Scientist: What surface does this minibinder cover on its target, a PucR C-terminal helix-turn-helix domain-containing protein from Mycoplasmatota?

Target: MYRYLIIESKQHKQIDDDVVMLFSDLIIPSDLYRDGYQAVLLFEHDPELSFEDVILNVMSDTLTDLRVYVSHHLPSREDRIEHIEITKMYLKQIPFEKYYYLDHKMIVKHFMYHITDSMKRHFLGKFYRDALMIETLKVYLDSNLNMVNAAKKLYIHRNTLIQRIDKFYQLTGFDVRLFLDALLVYHLIQ

Starting binder: DEKEEALEVFLRFFLAALQNIIEEAEEEEDDDDDDDDDGDGAERVLRALASVVRQALDFLAFFFN

A model of the two together, with the target as the first chain:
Amino acid sequence: MYRYLIIESKQHKQIDDDVVMLFSDLIIPSDLYRDGYQAVLLFEHDPELSFEDVILNVMSDTLTDLRVYVSHHLPSREDRIEHIEITKMYLKQIPFEKYYYLDHKMIVKHFMYHITDSMKRHFLGKFYRDALMIETLKVYLDSNLNMVNAAKKLYIHRNTLIQRIDKFYQLTGFDVRLFLDALLVYHLIQ
Amino acid sequence: DEKEEALEVFLRFFLAALQNIIEEAEEEEDDDDDDDDDGDGAERVLRALASVVRQALDFLAFFFN
Repeated sequence: MYRYLIIESKQHKQIDDDVVMLFSDLIIPSDLYRDGYQAVLLFEHDPELSFEDVILNVMSDTLTDLRVYVSHHLPSREDRIEHIEITKMYLKQIPFEKYYYLDHKMIVKHFMYHITDSMKRHFLGKFYRDALMIETLKVYLDSNLNMVNAAKKLYIHRNTLIQRIDKFYQLTGFDVRLFLDALLVYHLIQ
Repeated sequence: DEKEEALEVFLRFFLAALQNIIEEAEEEEDDDDDDDDDGDGAERVLRALASVVRQALDFLAFFFN
């Protein structure tokens, strides 16, 4: 329900007011603020356009080069504050020109060869220490994304496995039924 | 060496996704003979396979950039 985006411009220029206004017209934020060369918008409703289209439209209308990180859905307002600061730390390590749009999956993909323990804590959230969820995911991934086989090995009903995968997706933004998300999660839970 | 290991896991999950789509399509053919729309069924399978291939190509572009 709770999301944020972080806007950066080329060469750490301050974000122009017209850029912030155009994002505000399309995203409808509940709050916004500046933090150095970054602008942060807090919002609770996704736009009708894709975020990539919103970003491309704003860049075209303002003739600016931007990079925008868009968060997955977070469970509370309080979770956003810490999440933003950790995400900024990862954004500093990714070359600006590589992406105009980023999300949590693209950060994990960028660092896929060198996933640290702090990345696992951040991206898995509450599930980092949840032995039942971690075992469920390992069995599912080791069963080659086959629900029936994984549920049998776990001694649970298929619907229970679906509920666990849905809960994991709701809280982390990774849907392990999608094979690319599964690949990223495979590296996160090692 | 790390790229090779990551590519091997990628291929494993890619092939698993393709196989799961095919197995589910075969199970629907065997179990359900009522008034489903067979033309739409084949198109759904092809669309699901194309989606997996497109995602794979997008990911591989990342590896070679």

Colleague: A largely hydrophobic patch around the target's Phe179, Leu183 and Tyr186, flanked by loops carrying Tyr113 and Asn144. Two binder helices cover it, the first with Phe10, Phe13 and Phe14, the second with Phe59, Phe62 and Phe63. The binder ends at residue 65, so higher numbers always belong to the target. The structures are modeled, and every effect on binding is a prediction rather than a measurement.

Scientist: True or false: with K3R, the binder no longer binds as well as the starting design.

Colleague: False; it is predicted to bind just as well. Lysine and arginine, both long and positively charged, each rest against the target's Tyr113. The starting design remains the current lead.

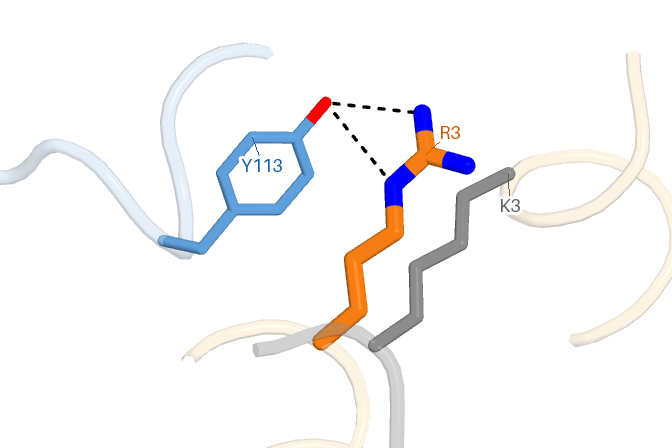
K3R is shown beside the target's Tyr113, with the old side chain gray, the new one orange and the target blue. In every panel, a dashed line is a polar contact in that particular model; the discussion ignores those that don't recur across predictions.

Scientist: Does D31A push affinity up or down, in your opinion?

Colleague: Neither direction, the predictions suggest. Neither aspartate nor alanine at this first-helix position keeps contact with the target, so Asp31 stays.

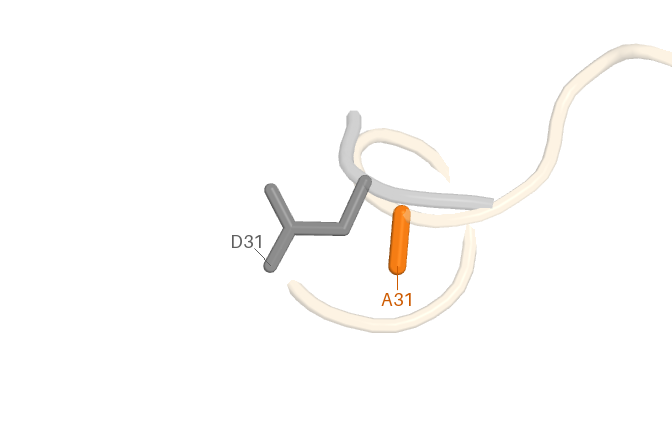
D31A is shown with no target residue close enough to draw.

Scientist: Relative to the current lead, would F14R be expected to raise or lower binding?

Colleague: Lower it sharply, most likely. The binder's Phe14 lies against the target's Phe179, and the mutant cannot be placed reliably. A charge probably suits that hydrophobic spot poorly.

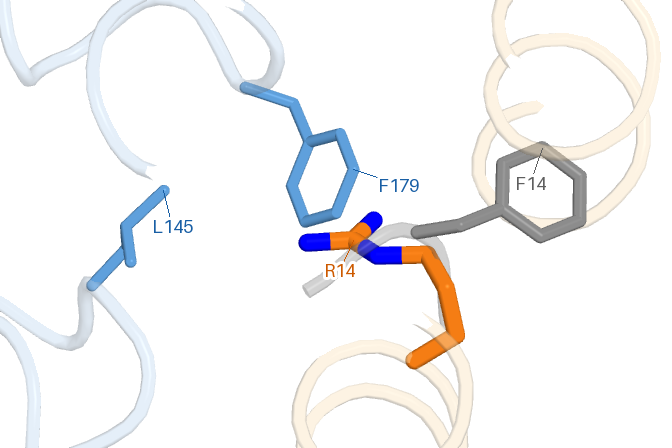
F14R is shown with the target's Leu145 and Phe179.

Scientist: Would E2P be considered an affinity-maturing mutation?

Colleague: Yes, predicted affinity improves, and this mutant becomes the current lead. Glu2 only grazes the target's Tyr113 and His114, whereas proline settles against Tyr113. Its nonpolar ring may suit both the tyrosine and the start of a helix, outweighing a lost contact between the binder's Gln55 and the target's Leu180.

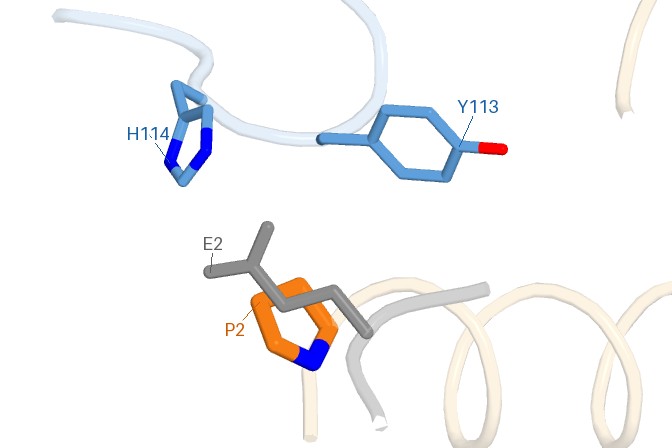
E2P is shown with the target's Tyr113 and His114.

Scientist: True or false: E8R/F13L/V52T binds less well than the current lead.

Colleague: False; modeled binding is about equal, and the current lead stays. Leu13 keeps the target's Leu145, Phe179 and Leu183 but loses Leu141, Ala182 and Tyr186. Thr52 meets Phe179 as valine does, and position 8 has no lasting contact either way. A new hydrogen bond from Gln55 to the target's Leu180 backbone might offset the lost packing.

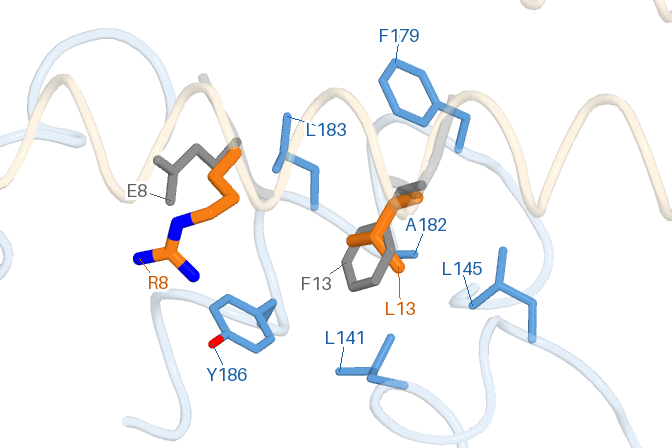
F13L and E8R are shown with target residues including Leu141, Phe179 and Tyr186.

Scientist: What is your view on F14I/A17S/F63Y: affinity up or down?

Colleague: Far down, by prediction. Ile14 and Ser17 still touch the target's Phe179, but Tyr63 only brushes Tyr113, where Phe63 packs against both Met112 and Tyr113. The binder's Phe10 also loses Leu180 and Leu183. Added hydroxyls or the missing ring at 14 could be responsible; their effects cannot be separated.

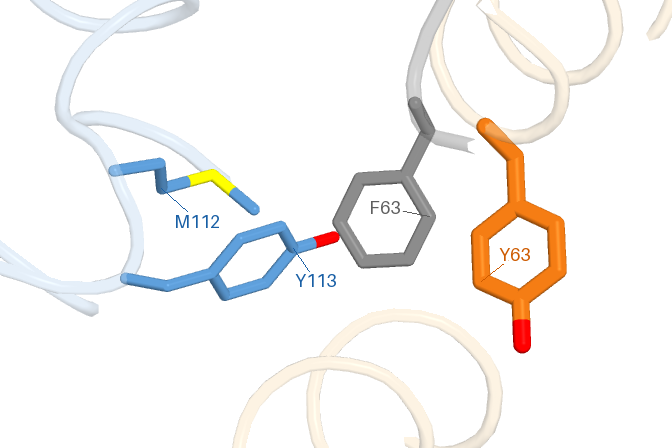
F63Y is shown with the target's Met112 and Tyr113.

Scientist: Would you expect P2S/F10A/A17E to raise or lower binding against the current lead?

Colleague: Lower it greatly, most likely; no dependable bound arrangement emerges. The mutations remove Pro2's ring from the target's Tyr113, strip Phe10's ring from Phe179, Leu180 and Leu183, and put a charge where Ala17 meets Phe179. Any of these could hurt.

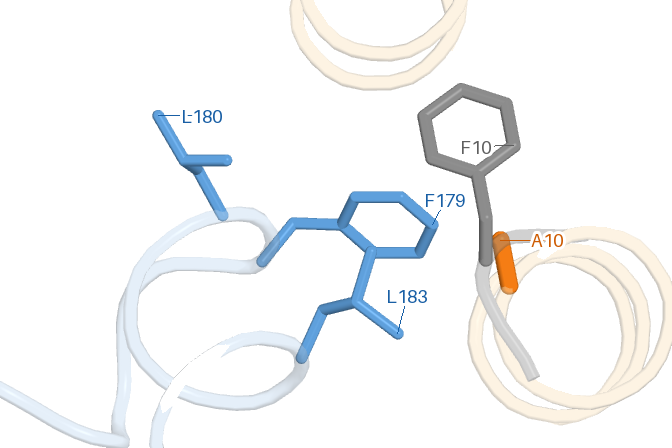
F10A is shown with the target's Phe179, Leu180 and Leu183.

Scientist: Does K3V count as affinity maturation?

Colleague: No, it erodes predicted affinity. Valine hardly reaches the target's Tyr113, and the binder's Phe10 and Phe13 lose some packing. A short, branched side chain probably cannot replace lysine's long stem.

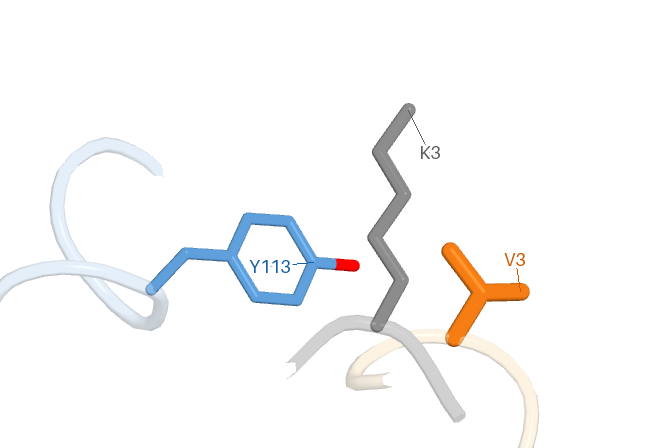
K3V is shown with the target's Tyr113.

Scientist: True or false: with F13W, binding falls below that of the current lead.

Colleague: False; it is predicted to bind better, and becomes the current lead. Tryptophan keeps phenylalanine's target partners, Leu141, Leu145, Phe179, Ala182, Leu183 and Tyr186, while adding Asn144 and a hydrogen bond to the Leu141 backbone. Its larger ring system and NH donor plausibly explain the gain, although the binder's Phe10 and Ala17 lose contacts.

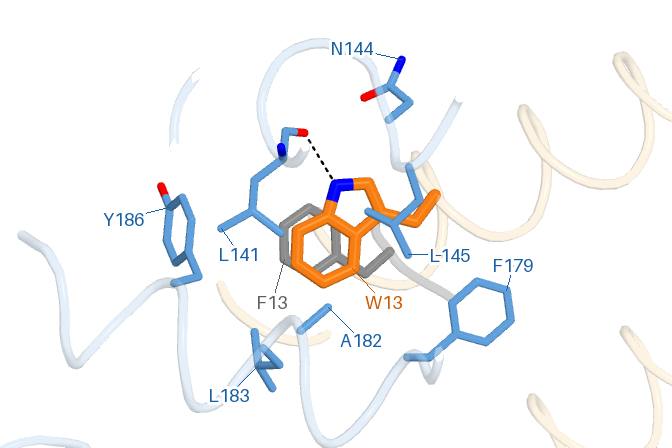
F13W is shown with target residues including Leu141, Asn144 and Phe179.

Scientist: On this background, do you think K3R moves affinity up or down?

Colleague: Neither, it seems from the models. Both side chains merely skim the target's Tyr113 here, and Lys3 stays.

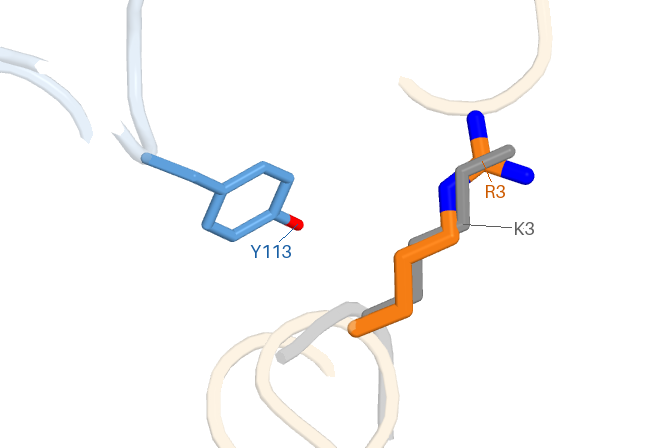
K3R is shown with the target's Tyr113.

Scientist: Should F63L raise or lower binding relative to the current lead?

Colleague: Lower it, the prediction says. Phe63, near the end of the second helix, now sits against the target's Met112 and Leu183. Leucine makes only glancing contact with these and Lys109, suggesting that hydrophobicity without the ring's reach is insufficient.

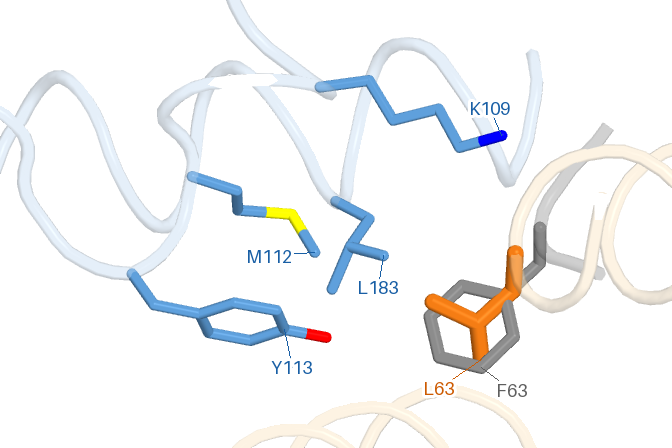
F63L is shown with the target's Lys109, Met112, Tyr113 and Leu183.

Scientist: Would A6I/F14I/A16W mature affinity?

Colleague: No, computed affinity erodes badly. In the current lead, Ala6, Phe14 and Ala16 touch the target's Leu183, Phe179 and Asn144, respectively. The mutant has no trustworthy placement, so crowding from the enlarged side chains is only a guess. F14I again accompanies a large loss, but is not isolated.

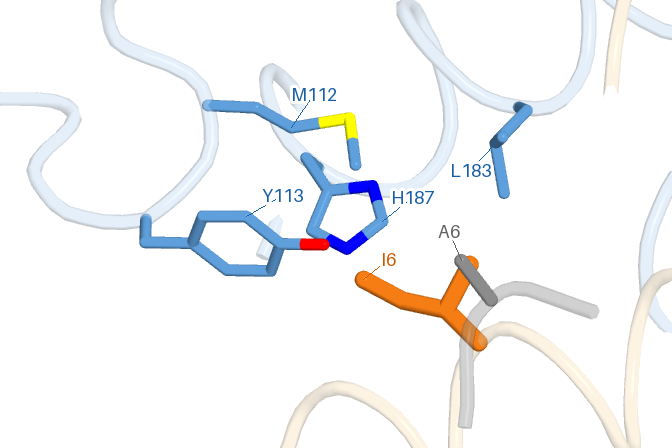
A6I is shown with the target's Met112, Tyr113, Leu183 and His187.

Scientist: True or false: F59L no longer binds as well as the current lead.

Colleague: False; expected binding is about the same, so Phe59 stays. Leucine covers the same target residues, Phe179, Leu180 and Leu183, so this second-helix position apparently does not need an aromatic ring.

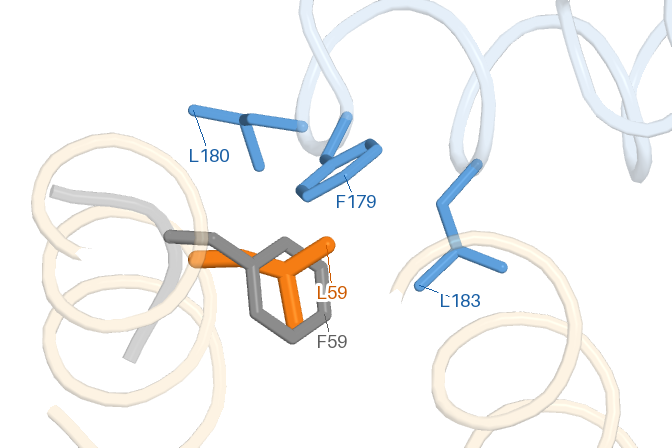
F59L is shown with the target's Phe179, Leu180 and Leu183.

Scientist: Which way do you think K3I/Q55I/F62Y pushes affinity?

Colleague: Steeply down, as modeled. Ile3 gains packing against the target's Tyr113, but Ile55 loses Leu178. Tyr62 trades Met106 and Leu180 for Met112, and its backbone no longer hydrogen-bonds to Lys109. The binder's Phe14, Val52 and Phe59 all leave Phe179, so the combination may unsettle the central patch.

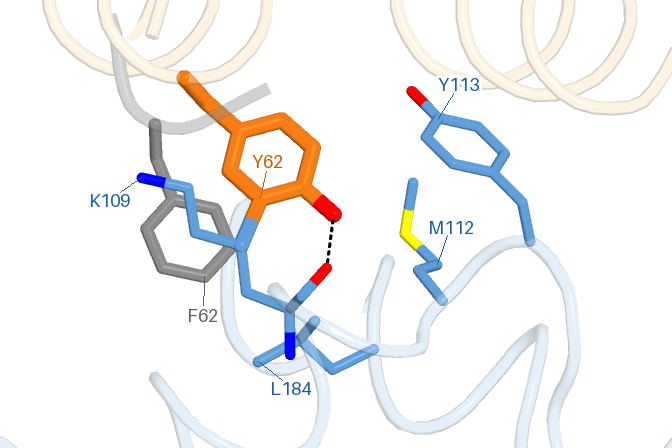
F62Y is shown with the old binder laid onto the new pose, beside the target's Lys109, Met112, Tyr113 and Leu184.

Scientist: Compared with the current lead, is P2M expected to raise or lower binding?

Colleague: Neither; predicted binding is essentially unchanged, and Pro2 stays. Methionine also leans on the target's Tyr113, suggesting that nonpolar contact matters more here than proline's rigidity.

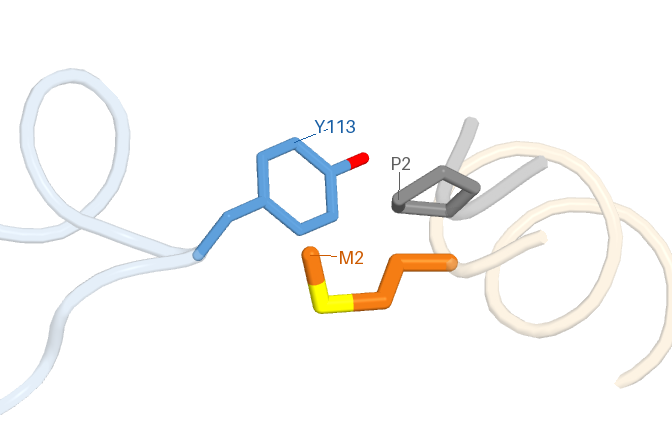
P2M is shown with the target's Tyr113.

Scientist: Is W13L/F14W/N65R an affinity-maturing combination?

Colleague: No, it severely erodes predicted affinity. Leu13 loses the hydrogen bond to the target's Leu141 and much of tryptophan's packing, while Trp14 still meets Phe179. At the binder's tail, Arg65 loses the backbone hydrogen bond to Lys109 and approaches the like-charged Lys98. Leu13 is tolerated in an earlier combination, so it may not explain the whole drop.

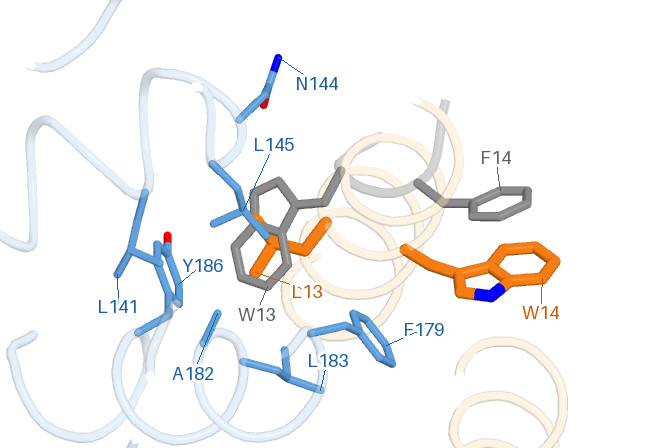
W13L and F14W are shown with target residues including Leu141, Leu145 and Phe179.

Scientist: True or false: with A6I/W13F/L15F, the binder no longer holds the target as well as the current lead.

Colleague: False; it is predicted to bind better, and takes over as the current lead. Where Ala6 touches the target's Leu183, the larger Ile6 reaches Met112, Tyr113 and His187. Phe13 gives up tryptophan's hydrogen bond, but the binder's Arg12 now bonds to that Leu141 backbone, and Phe10 regains Leu180 and Leu183. Position 15 has no stable target contact before or after. Ile6 is a plausible contributor, though no mutant isolates it.

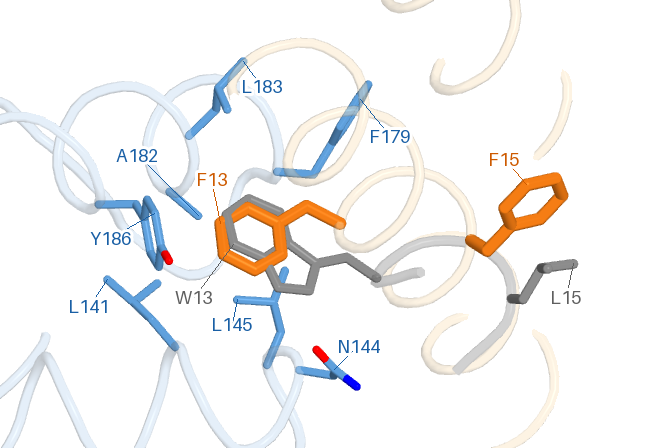
W13F and L15F are shown with target residues including Leu141, Phe179 and Tyr186.

Scientist: Which design is best overall?

Colleague: That last mutant, which differs from the start by E2P/A6I/L15F and is predicted to bind far better than it does.

Final binder: DPKEEILEVFLRFFFAALQNIIEEAEEEEDDDDDDDDDGDGAERVLRALASVVRQALDFLAFFFN

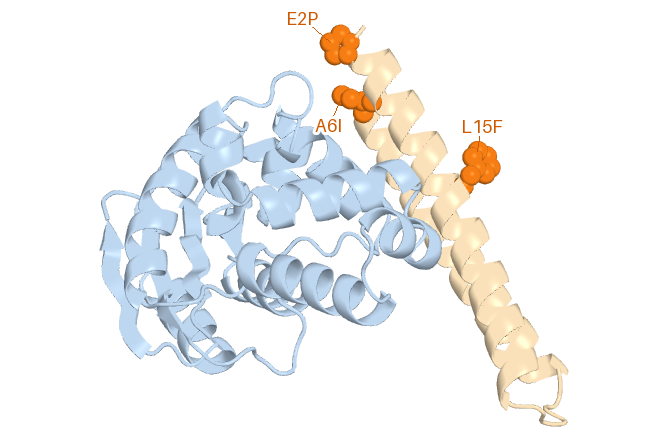
The final complex is shown with the target pale blue, the binder pale orange and side chains differing from the start as orange spheres.

Scientist: So what does this target want from a binder?

Colleague: The predictions favor hydrophobic cover over the target's Phe179 and Leu183, supplied by binder positions 10, 13, 14 and 59. They favor keeping phenylalanine at 10 and 14, and an aromatic at 13, where tryptophan wins as a single mutation although the best design has phenylalanine. Position 59 accepts leucine too. Alongside, the binder's Arg12 and Asn20 hydrogen-bond to the target's backbone at Leu141 and Leu145.

Near the target's Met112 and Tyr113, they favor proline or methionine at binder position 2, lysine or arginine at 3, possibly isoleucine at 6, and phenylalanine at 63, though that ring makes no steady contact in the final model. They argue against arginine at 14, valine at 3 and leucine at 63, and, less certainly, against combinations that remove rings or add polarity around the target's Phe179.